# Notebook: an antibody Fv on the helical face of a YciI family protein

## The target and its site

The target was a YciI family protein from a Chloroflexota bacterium, and the sequence used may be one domain of it. The binder was an antibody Fv, with a heavy chain (HC) and a light chain (LC). Every structure and every binding outcome below was computed from modelled complexes, and none was measured.

Target sequence: MKYILQMIVDESAWQNLTPEQMQPMIDEMERFNDQLRNGGAWVSGEGLDFSSNAKTVRVTDGERTVTDGPYGSAQEQLGGLWIIEAESIDDAVRWAKQVPMTNGSIEVRGLVPEE

Starting binder: VH: QVQLQESGPGLVKPSETLSLTCTVSGGSIRSSYYYWGWIRQPPGKGLEWIGSIHKSGKTYYNPSLKSRVTISVDTSKNQFSLKMNSMTAADTAVYYCAREMIWLTSSRRHPHSVLTHYWGQGTLVTVSS VL: QSALTQPPSVSGAPGQRVAISCTGSSALIGEDNDVHWYQQLPRTAPKLLIYGNNKRLSGVPDRFSGSQSGTSASLVITGLQPEDEADYFCQSNDKDTDAIVFGTGTKVTVL

Folding the sequences together gives this model.
């Protein structure tokens, strides 16, 4: 069964990094991705741009508007995601515990099954 | 530490295809945060970006070279490659492979900004009969 | 079309100040494009010097500084030293095509 792992972080920890500081963070993340591959759990994974660079389309009673920035004003924002193959939500949570991060959240949710 | 090494022929005849390979050691080509690029420099002249490839296989090419360039990645060998068709004397240059880091900033409105932190040593390719 | 233009050469005596301009279209230099600078010593690969318009890479002397205003960027070397004799290139990304664009290059000569 497939699960999404959503990495939710305070983006301020990323916004002022030098190339030298980014290197080890990227390396740790790629090591986790390799663990997913070696465990047969990897489906896909992507990092996201900063939420300040997003655009949001809102639909209210059929009316569409476009605003700059993220969906909401929360300090934490979606920073990346994985789609993984796991036997259960508890197995997916075991993978989520291994994401290299100091602060933030990983939200684990099952995908609607394909026929 | 990450190292990049170009390999391929140093001499190519006019109209033939250049084929170069870059071997990556000390790091993985599979990162979602890096692009893998080719840049050339004719002797005594400036730098010209040729193209870049992501681990996904997505490529970006210099519009002026796009019609005759193919960049590919082989993740099993930790390598990426350049093919350039229809070589002429104007294509004589030092060819560099490079790792391009995605440059993220909260003030950026352009989603595909990169900087080039690591370069290979370069290989001279001469186009001559 | 999309080009970053630099002067072909600049020169100065040791201890002097030199400035290298980098100009381009609004697709190449602006509020939403960062300019990076590379130093290339003779017979070597370029190396990153300044990133994000004005930030020095670790180990780069503070006599190197960068700036960006409008559609122009500048690299300034104060207290010019003999070892600063090199070629210097600016670089940005074209926001319309995603192409990586290097400047035409500037040779700095120390007199």
């Amino acid at each position: 069964m497939k699960y999404i792992l959503q990495m939710i972080v305070d983006e301020s920890a990323w916004q002022n990094l030098t190339p030298e500081q980014m290197q080890p963070m990227i390396d740790e993340m790629e090591r986790f991705n390799d663990q997913l591959r070696n465990g047969g759990a990897w489906v896909s994974g992507e990092g996201l741009d900063f939420s300040s660079n997003a655009k949001t389309v809102r639909v209210t009673d059929g009316e569409r508007t476009v605003t700059d920035g993220p969906y909401g004003s929360a300090q934490e924002q979606l920073g990346g995601l994985w789609i993984i193959e796991a036997e259960s939500i508890d197995d997916a949570v075991r993978w989520a515990k291994q994401v290299p991060m100091t602060n933030g959240s990983i939200e684990v949710r099952g995908l609607v099954p394909e026929e | 530490q990450v190292q990049l090494q170009e390999s391929g022929p140093g001499l190519v005849k006019p109209s033939e295809t250049l084929s170069l390979t870059c071997t990556v050691s000390g790091g993985s080509i599979r990162s979602s945060y890096y692009y893998w690029g080719w840049i050339r420099q004719p002797p005594g002249k400036g730098l010209e970006w040729i193209g870049s490839i992501h681990k996904s296989g997505k490529t970006y090419y210099n519009p002026s070279l796009k019609s005759r360039v193919t960049i590919s990645v082989d993740t099993s060998k930790n390598q990426f490659s350049l093919k350039m068709n229809s070589m002429t004397a104007a294509d004589t240059a030092v060819y560099y492979c490079a790792r391009e880091m995605i440059w993220l900033t909260s003030s950026r409105r352009h989603p595909h900004s990169v900087l080039t932190h690591y370069w290979g040593q370069g290989t001279l390719v001469t186009v001559s009969s | 079309q999309s080009a970053l233009t630099q002067p072909p050469s600049v020169s100065g005596a040791p201890g002097q100040r030199v400035a290298i301009s980098c100009t381009g279209s609004s697709a190449l230099i602006g509020e939403d494009n960062d300019v990076h600078w590379y130093q290339q010593l003779p017979r070597t690969a370029p190396k990153l010097l300044i990133y994000g318009n004005n930030k020095r890479l670790s180990g780069v002397p503070d006599r190197f500084s960068g700036s960006q205003s409008g559609t122009s960027a500048s690299l300034v070397i104060t207290g010019l030293q003999p070892e600063d004799e090199a070629d210097y290139f600016c670089q940005s990304n074209d926001k319309d095509t995603d192409a990586i664009v290097f400047g035409t290059g500037t040779k700095v000569t120390v007199l």

Residues are numbered sequentially along each chain, not by an antibody scheme.

The site was mostly helical. Target residues P19, M22 and I26 offered nonpolar surface, and Q15 and Q23 offered polar side chains. E20, D27, E30 and D34 made much of the surface acidic, with R37 as a basic exception. Beside the helices lay a loop edge with D49, F50, S52 and N53. In the starting model, CDR-H1 sat over I26 and E30, CDR-H3 reached from P19 to N53, and the light chain covered P19 and E20.

## CDR-H1 over target I26

The first round made one swap, HC Y33E. The complex between the target and the Y33E variant was predicted to bind less tightly than the incumbent, here the starting design, which therefore stayed. Y33 had rested against target I26. For E33 the model gave no placement reliable enough to read contacts from. A likely reason is charge: a glutamate brings a negative side chain to a patch that already holds the target's E30.

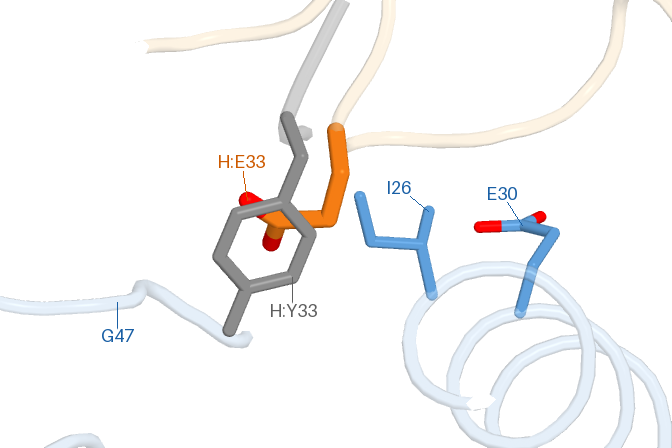
HC Y33E, with the old side chain in gray, the new one in orange and target residues I26, E30 and G47 in blue. These views use one predicted model apiece and draw its polar contacts as dashes; a bond that most other predictions lack is treated as absent in the text.

## CDR-H3 from target P19 to F50

The next round paired two CDR-H3 swaps, HC M101F and HC S106P. Their joint effect on binding, judged against the incumbent, was predicted to be a large improvement, and the double variant became the new incumbent. M101 had touched target P19 and M22; F101 covered those two and also Q23 and I26. S106 had lain against Q15; P106 met Q15 and F50, and its backbone hydrogen-bonded to S52. Elsewhere, HC S32 exchanged a backbone hydrogen bond with E30 for a hydrogen bond to E46, and HC H117 gained one to Q23. Added nonpolar surface at both positions probably helped, but this round could not divide the credit.

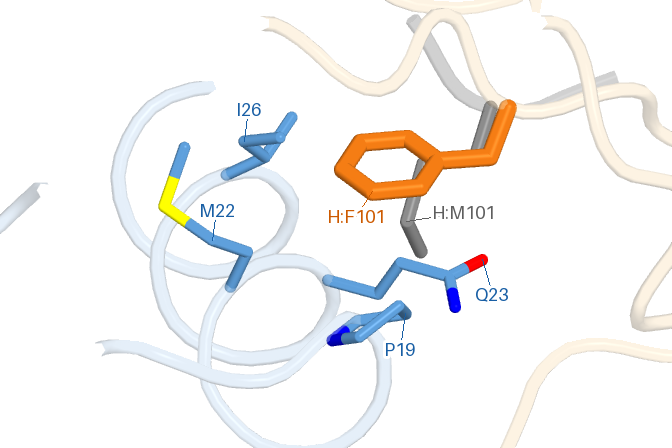
HC M101F beside target residues P19, M22, Q23 and I26.

## CDR-H1 again, between target I26 and R37

The round after that returned to position 33 with HC Y33R. For this swap the model expected binding to rise, by a plain margin, and R33 was carried forward. Y33 had touched target I26 and G47, while R33 kept only I26. HC S32 lost its hydrogen bond to E46, and HC H117 and LC S58 both came to rest against E20. The direct contacts at position 33 had not grown, so the better guess is charge: arginine is positive, and this part of the target is rich in acids. No salt bridge from R33 was seen, which leaves that an inference.

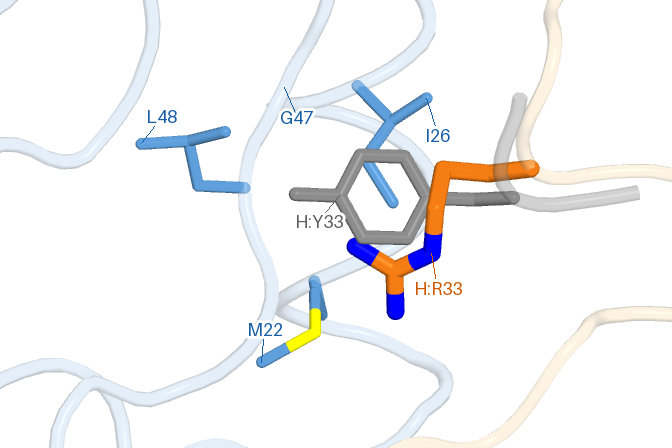
HC Y33R with target residues M22, I26, G47 and L48.

The same position was then changed by HC R33V. For the binder in complex with the target, R33V was predicted to be an affinity-reducing change, and the incumbent kept R33. Both side chains leaned on target I26, so that contact alone does not account for the drop. What valine lacks is arginine's positive charge, which fits the idea that an acidic neighborhood favors a basic residue here.

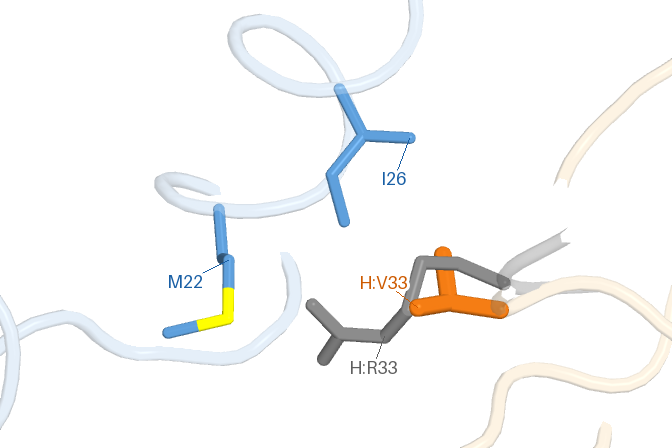
HC R33V with target residues M22 and I26.

Two positions earlier came HC S31R. With this mutant, target binding was predicted to be strongly diminished, and the swap was dropped. S31 had sat against target E30, but R31 had no placement the model could support. An acid lies close by, yet so does the target's basic R37, with the binder's own R30 already near it. Crowding of like charges is a possible reason, though without a dependable model it remains a guess.

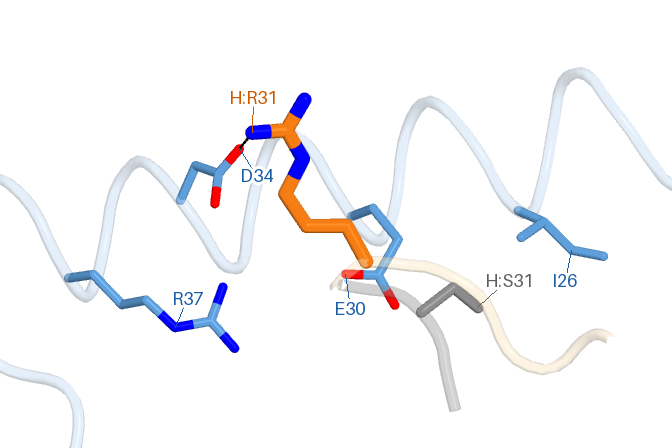
HC S31R with target residues I26, E30, D34 and R37.

## CDR-H3 along the helix, target P19 to Q23

Attention moved to HC F101L. The complex between the target and the F101L variant was predicted to bind about as tightly as the incumbent, which was left unchanged. F101 had covered target P19, M22, Q23 and I26, whereas L101 reached only P19 and Q23. Other residues took up new contacts: HC R30 formed a salt bridge with D34, HC W103 lay against M22, and HC R108 met N53. Those gains may have offset the smaller side chain's losses.

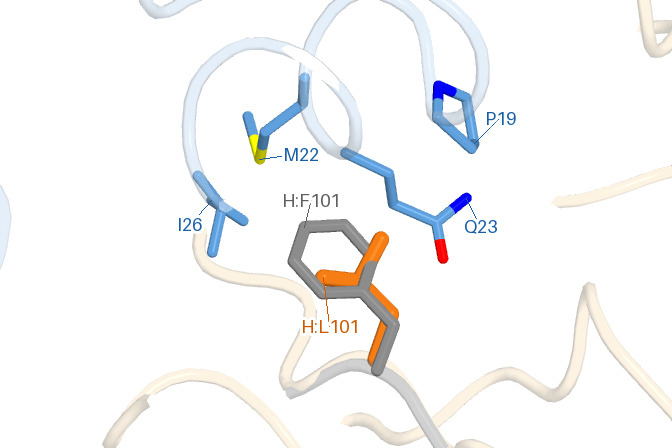
HC F101L with target residues P19, M22, Q23 and I26.

Near the end of the same loop, HC H117M was tried. Its effect on binding, judged against the incumbent, was predicted to be an improvement of plain size, and M117 was carried forward. H117 had touched target E20 and hydrogen-bonded to Q23. M117 gave up that bond and lay against P19 and E20 instead. The HC R108 side chain gained a hydrogen bond to the backbone of S52, while HC W103 lost its contact with P19 and LC S58 lost its packing on E20. A flexible nonpolar side chain probably suits the surface of P19 better than histidine does.

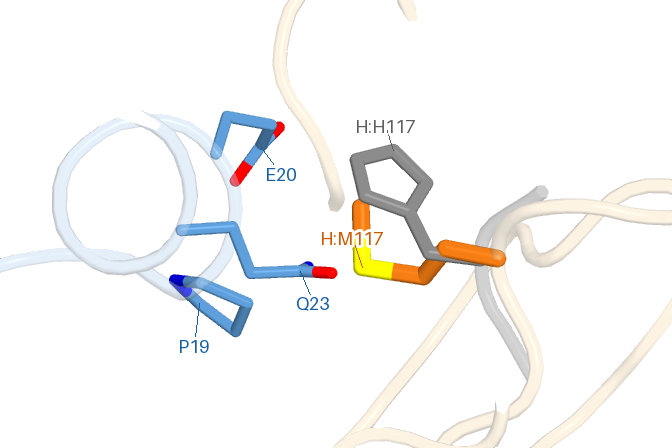
HC H117M with target residues P19, E20 and Q23.

## The far side of CDR-H3, toward target D49 and N53

HC H112N came next. For this swap the model expected binding to hold, and the incumbent kept H112. Neither the histidine nor the asparagine made a lasting contact with the target in this comparison. With nothing gained or lost at the interface, a flat result is unsurprising.

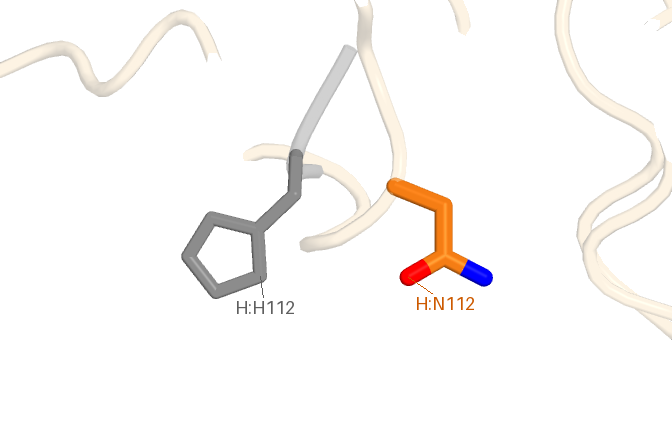
HC H112N, with the old binder laid onto the new pose and no target residue close enough to be drawn.

One round then changed four CDR-H3 residues together: HC W103M, T105I, S107N and Y118T. For the binder in complex with the target, the combination was predicted to be an affinity-enhancing change of plain size, and all four swaps entered the incumbent. Position 103 only grazed target P19 before and after. Position 105 held its backbone hydrogen bond to N53 throughout. S107 had skimmed N53, while N107 made backbone hydrogen bonds to S52 and N53. Y118 had brushed Q23, and T118 touched nothing steadily. Against this, the backbone bond from HC P106 to S52 disappeared, as did HC R108's contacts with S52 and D68. The new bonds at 107 are the clearest local gain, but nothing here separates the four swaps.

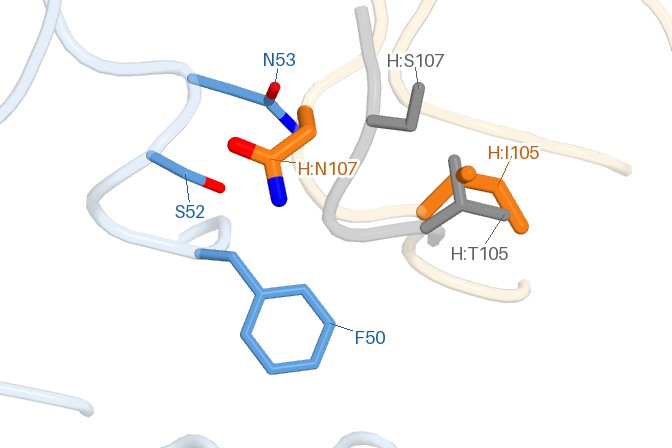
HC T105I and S107N with target residues F50, S52 and N53.

Position 106 was revisited alone, with HC P106S. With this mutant, target binding was predicted to be diminished, by a plain margin, and P106 stayed. The proline had rested against target Q15 and F50. S106 kept the contact with F50 and hydrogen-bonded to Q15. That polar bond evidently did not make up for the loss in the model, perhaps because proline offers more nonpolar surface beside the aromatic F50.

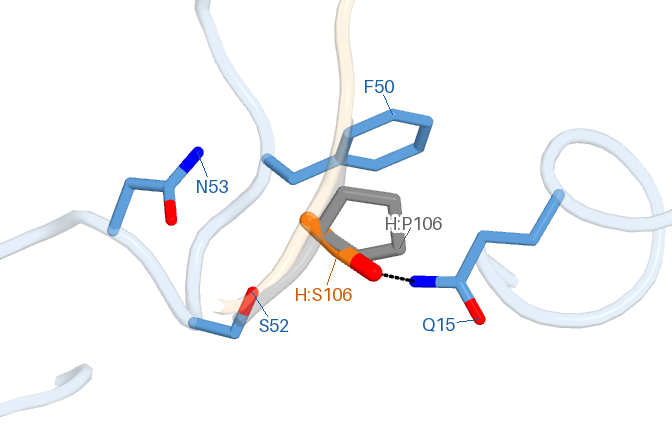
HC P106S with target residues Q15, F50, S52 and N53.

Next door, HC I105W was tested. The complex between the target and the I105W variant was predicted to bind about as tightly as the incumbent, and I105 was retained. Both residues hydrogen-bonded to target N53 through their backbone, and HC M103 picked up a contact with M22. Since the link to N53 does not come from the side chain, even a much larger one may matter little here.

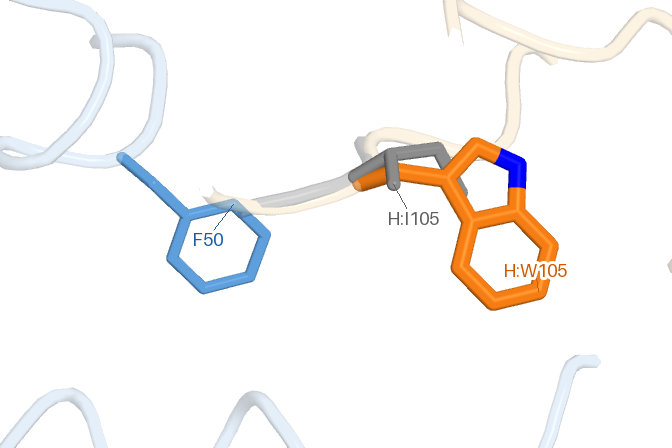
HC I105W with target residue F50.

## HC R99 and the light-chain edge

The following round joined HC R99S to LC L57F. The effect of the pair on binding, judged against the incumbent, was predicted to be a plain reduction, and neither swap was kept. R99 had hydrogen-bonded to target Q23 and formed a salt bridge with D27; S99 had no steady contact at all. At LC 57, leucine and phenylalanine both lay against E20. HC Y34 also lost its contacts with Q23 and I26. Losing the charge that paired with D27 is the likelier cause, though the round alone could not exclude a part for L57F.

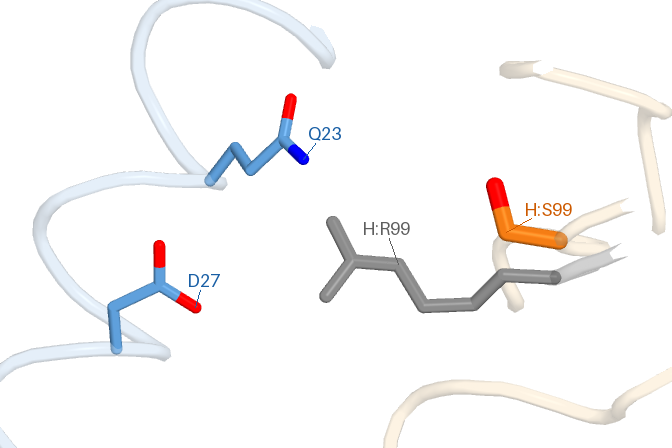
HC R99S with target residues Q23 and D27.

Four swaps were then made at once: HC Y34L, HC F101Y, LC L57I and LC S58P. For this set the model expected binding to fall, and by a large margin, so the incumbent stood. Y34 had hydrogen-bonded to D27 and to the backbone of Q23 on the target, and had packed on Q23 and I26; L34 touched only Q23. Y101 kept P19 and M22 but not Q23 or I26. I57 lost its contact with E20, and P58 lost the backbone hydrogen bond that S58 had made there. HC R99 lost its bond to Q23 as well, while HC S31 gained one to D27. With contacts lost at all four positions, the blame cannot be apportioned.

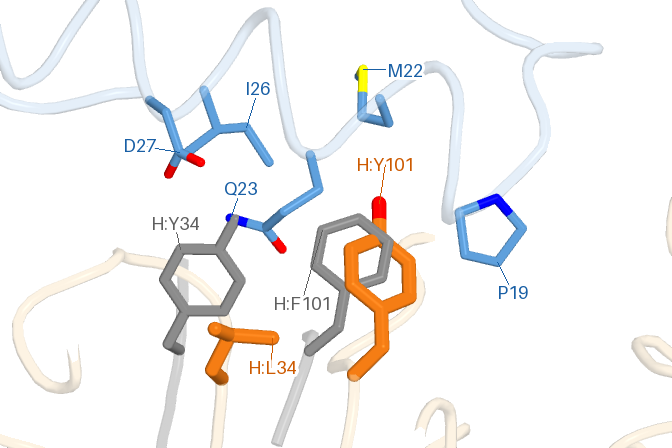
HC F101Y and Y34L with target residues P19, M22, Q23, I26 and D27.

HC R99Y put a single swap at position 99. For the binder in complex with the target, R99Y was predicted to be a strongly affinity-reducing change, and R99 was retained. Y99 still hydrogen-bonded to target Q23 and packed against it, but the salt bridge with D27 was gone. HC Y34 lost its bond to the backbone of Q23 too. An uncharged tyrosine cannot replace arginine's ionic pairing with D27, which is the simplest reading of the fall.

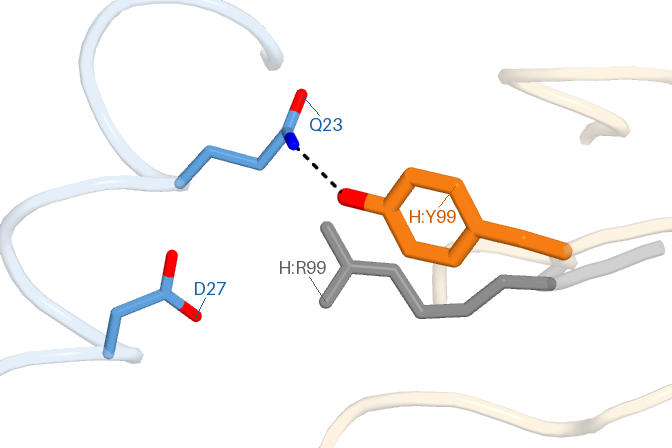
HC R99Y with target residues Q23 and D27.

## Four positions across both chains

Another combined round held HC S31G, HC L104F, LC Y51I and LC S58G. With this mutant, target binding was predicted to be strongly diminished, and the incumbent was left as it was. Much of the contact pattern survived. F104 kept target D49 and F50 and added L48, I51 stayed against P19, and G58 kept its backbone hydrogen bond to E20. G31 only skimmed E30, and HC Y34 lost its bond to the backbone of Q23. These modest losses do not clearly explain so large a drop, and the four swaps cannot be told apart.

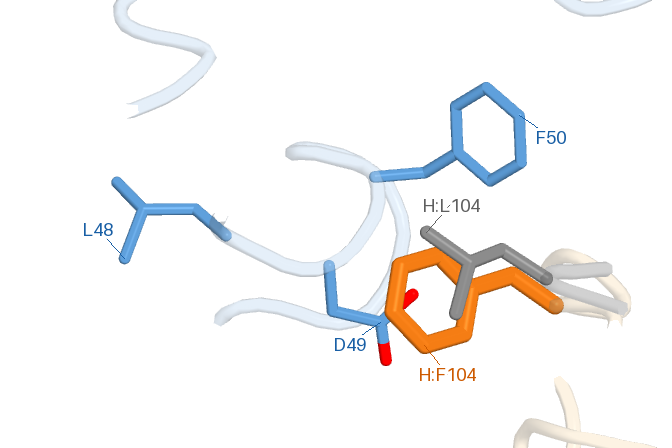
HC L104F with target residues L48, D49 and F50.

## HC Y34 at target Q23 and D27

The last round was HC Y34I. The complex between the target and the Y34I variant was predicted to bind far less tightly than the incumbent, which was kept. Y34 had hydrogen-bonded to target D27 and to the backbone of Q23, and had packed on Q23 and I26. I34 did no more than brush Q23. HC S32 gained a hydrogen bond to E30 and HC K55 a salt bridge with it, yet the prediction still fell sharply. Isoleucine has no polar group to replace tyrosine's hydroxyl, which probably accounts for much of the loss.

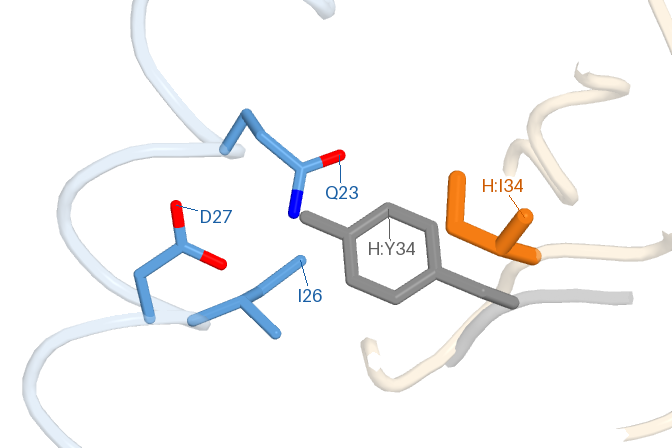
HC Y34I with target residues Q23, I26 and D27.

## The best design

The best design was the one set by the four-swap CDR-H3 round. It carried HC Y33R, M101F, W103M, T105I, S106P, S107N, H117M and Y118T, with the light chain unchanged, and was predicted to bind far better than the start.

Final binder: VH: QVQLQESGPGLVKPSETLSLTCTVSGGSIRSSRYYWGWIRQPPGKGLEWIGSIHKSGKTYYNPSLKSRVTISVDTSKNQFSLKMNSMTAADTAVYYCAREFIMLIPNRRHPHSVLTMTWGQGTLVTVSS VL: QSALTQPPSVSGAPGQRVAISCTGSSALIGEDNDVHWYQQLPRTAPKLLIYGNNKRLSGVPDRFSGSQSGTSASLVITGLQPEDEADYFCQSNDKDTDAIVFGTGTKVTVL

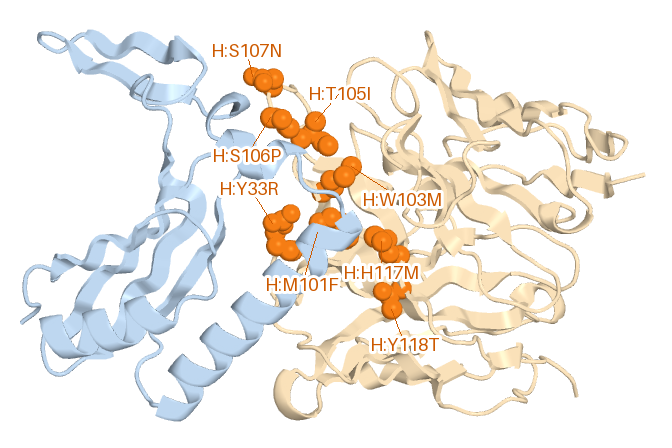
The whole final complex, with the target in pale blue, the binder in pale orange and the side chains that differ from the start as orange spheres.

## What this target wants from a binder

The predictions favor polar and charged anchors at the middle of the helical site. HC 34 should stay tyrosine, serving target Q23, I26 and D27: isoleucine alone was costly, and leucine appeared only in a losing set. HC 99 should stay arginine, paired with D27, since tyrosine kept the Q23 bond and still fell far behind.

At HC 33, over I26, a long basic side chain is favored: arginine outranked both tyrosine and valine, and glutamate ranked below tyrosine. That preference does not extend to HC 31, where arginine was strongly disfavored and serine is the safer choice. Glycine there was never tested alone.

Along P19 and F50, nonpolar side chains are favored. Proline suits HC 106 better than serine, and methionine suits HC 117 better than histidine. HC 101 accepts phenylalanine or leucine about equally; the gain over methionine arrived together with S106P, and tyrosine was tried only among other swaps.

HC 105 tolerates isoleucine or tryptophan, and HC 112 tolerates histidine or asparagine. The swaps at HC 103, 105, 107 and 118 helped as a set, with no single one credited. LC Y51, L57 and S58 touch P19 and E20, but their changes came only in losing combinations, so keeping them is prudent rather than proven. Above all, avoid an acid at HC 33, extra positive charge at HC 31, and any swap that gives up the contacts of Y34 or R99 with D27.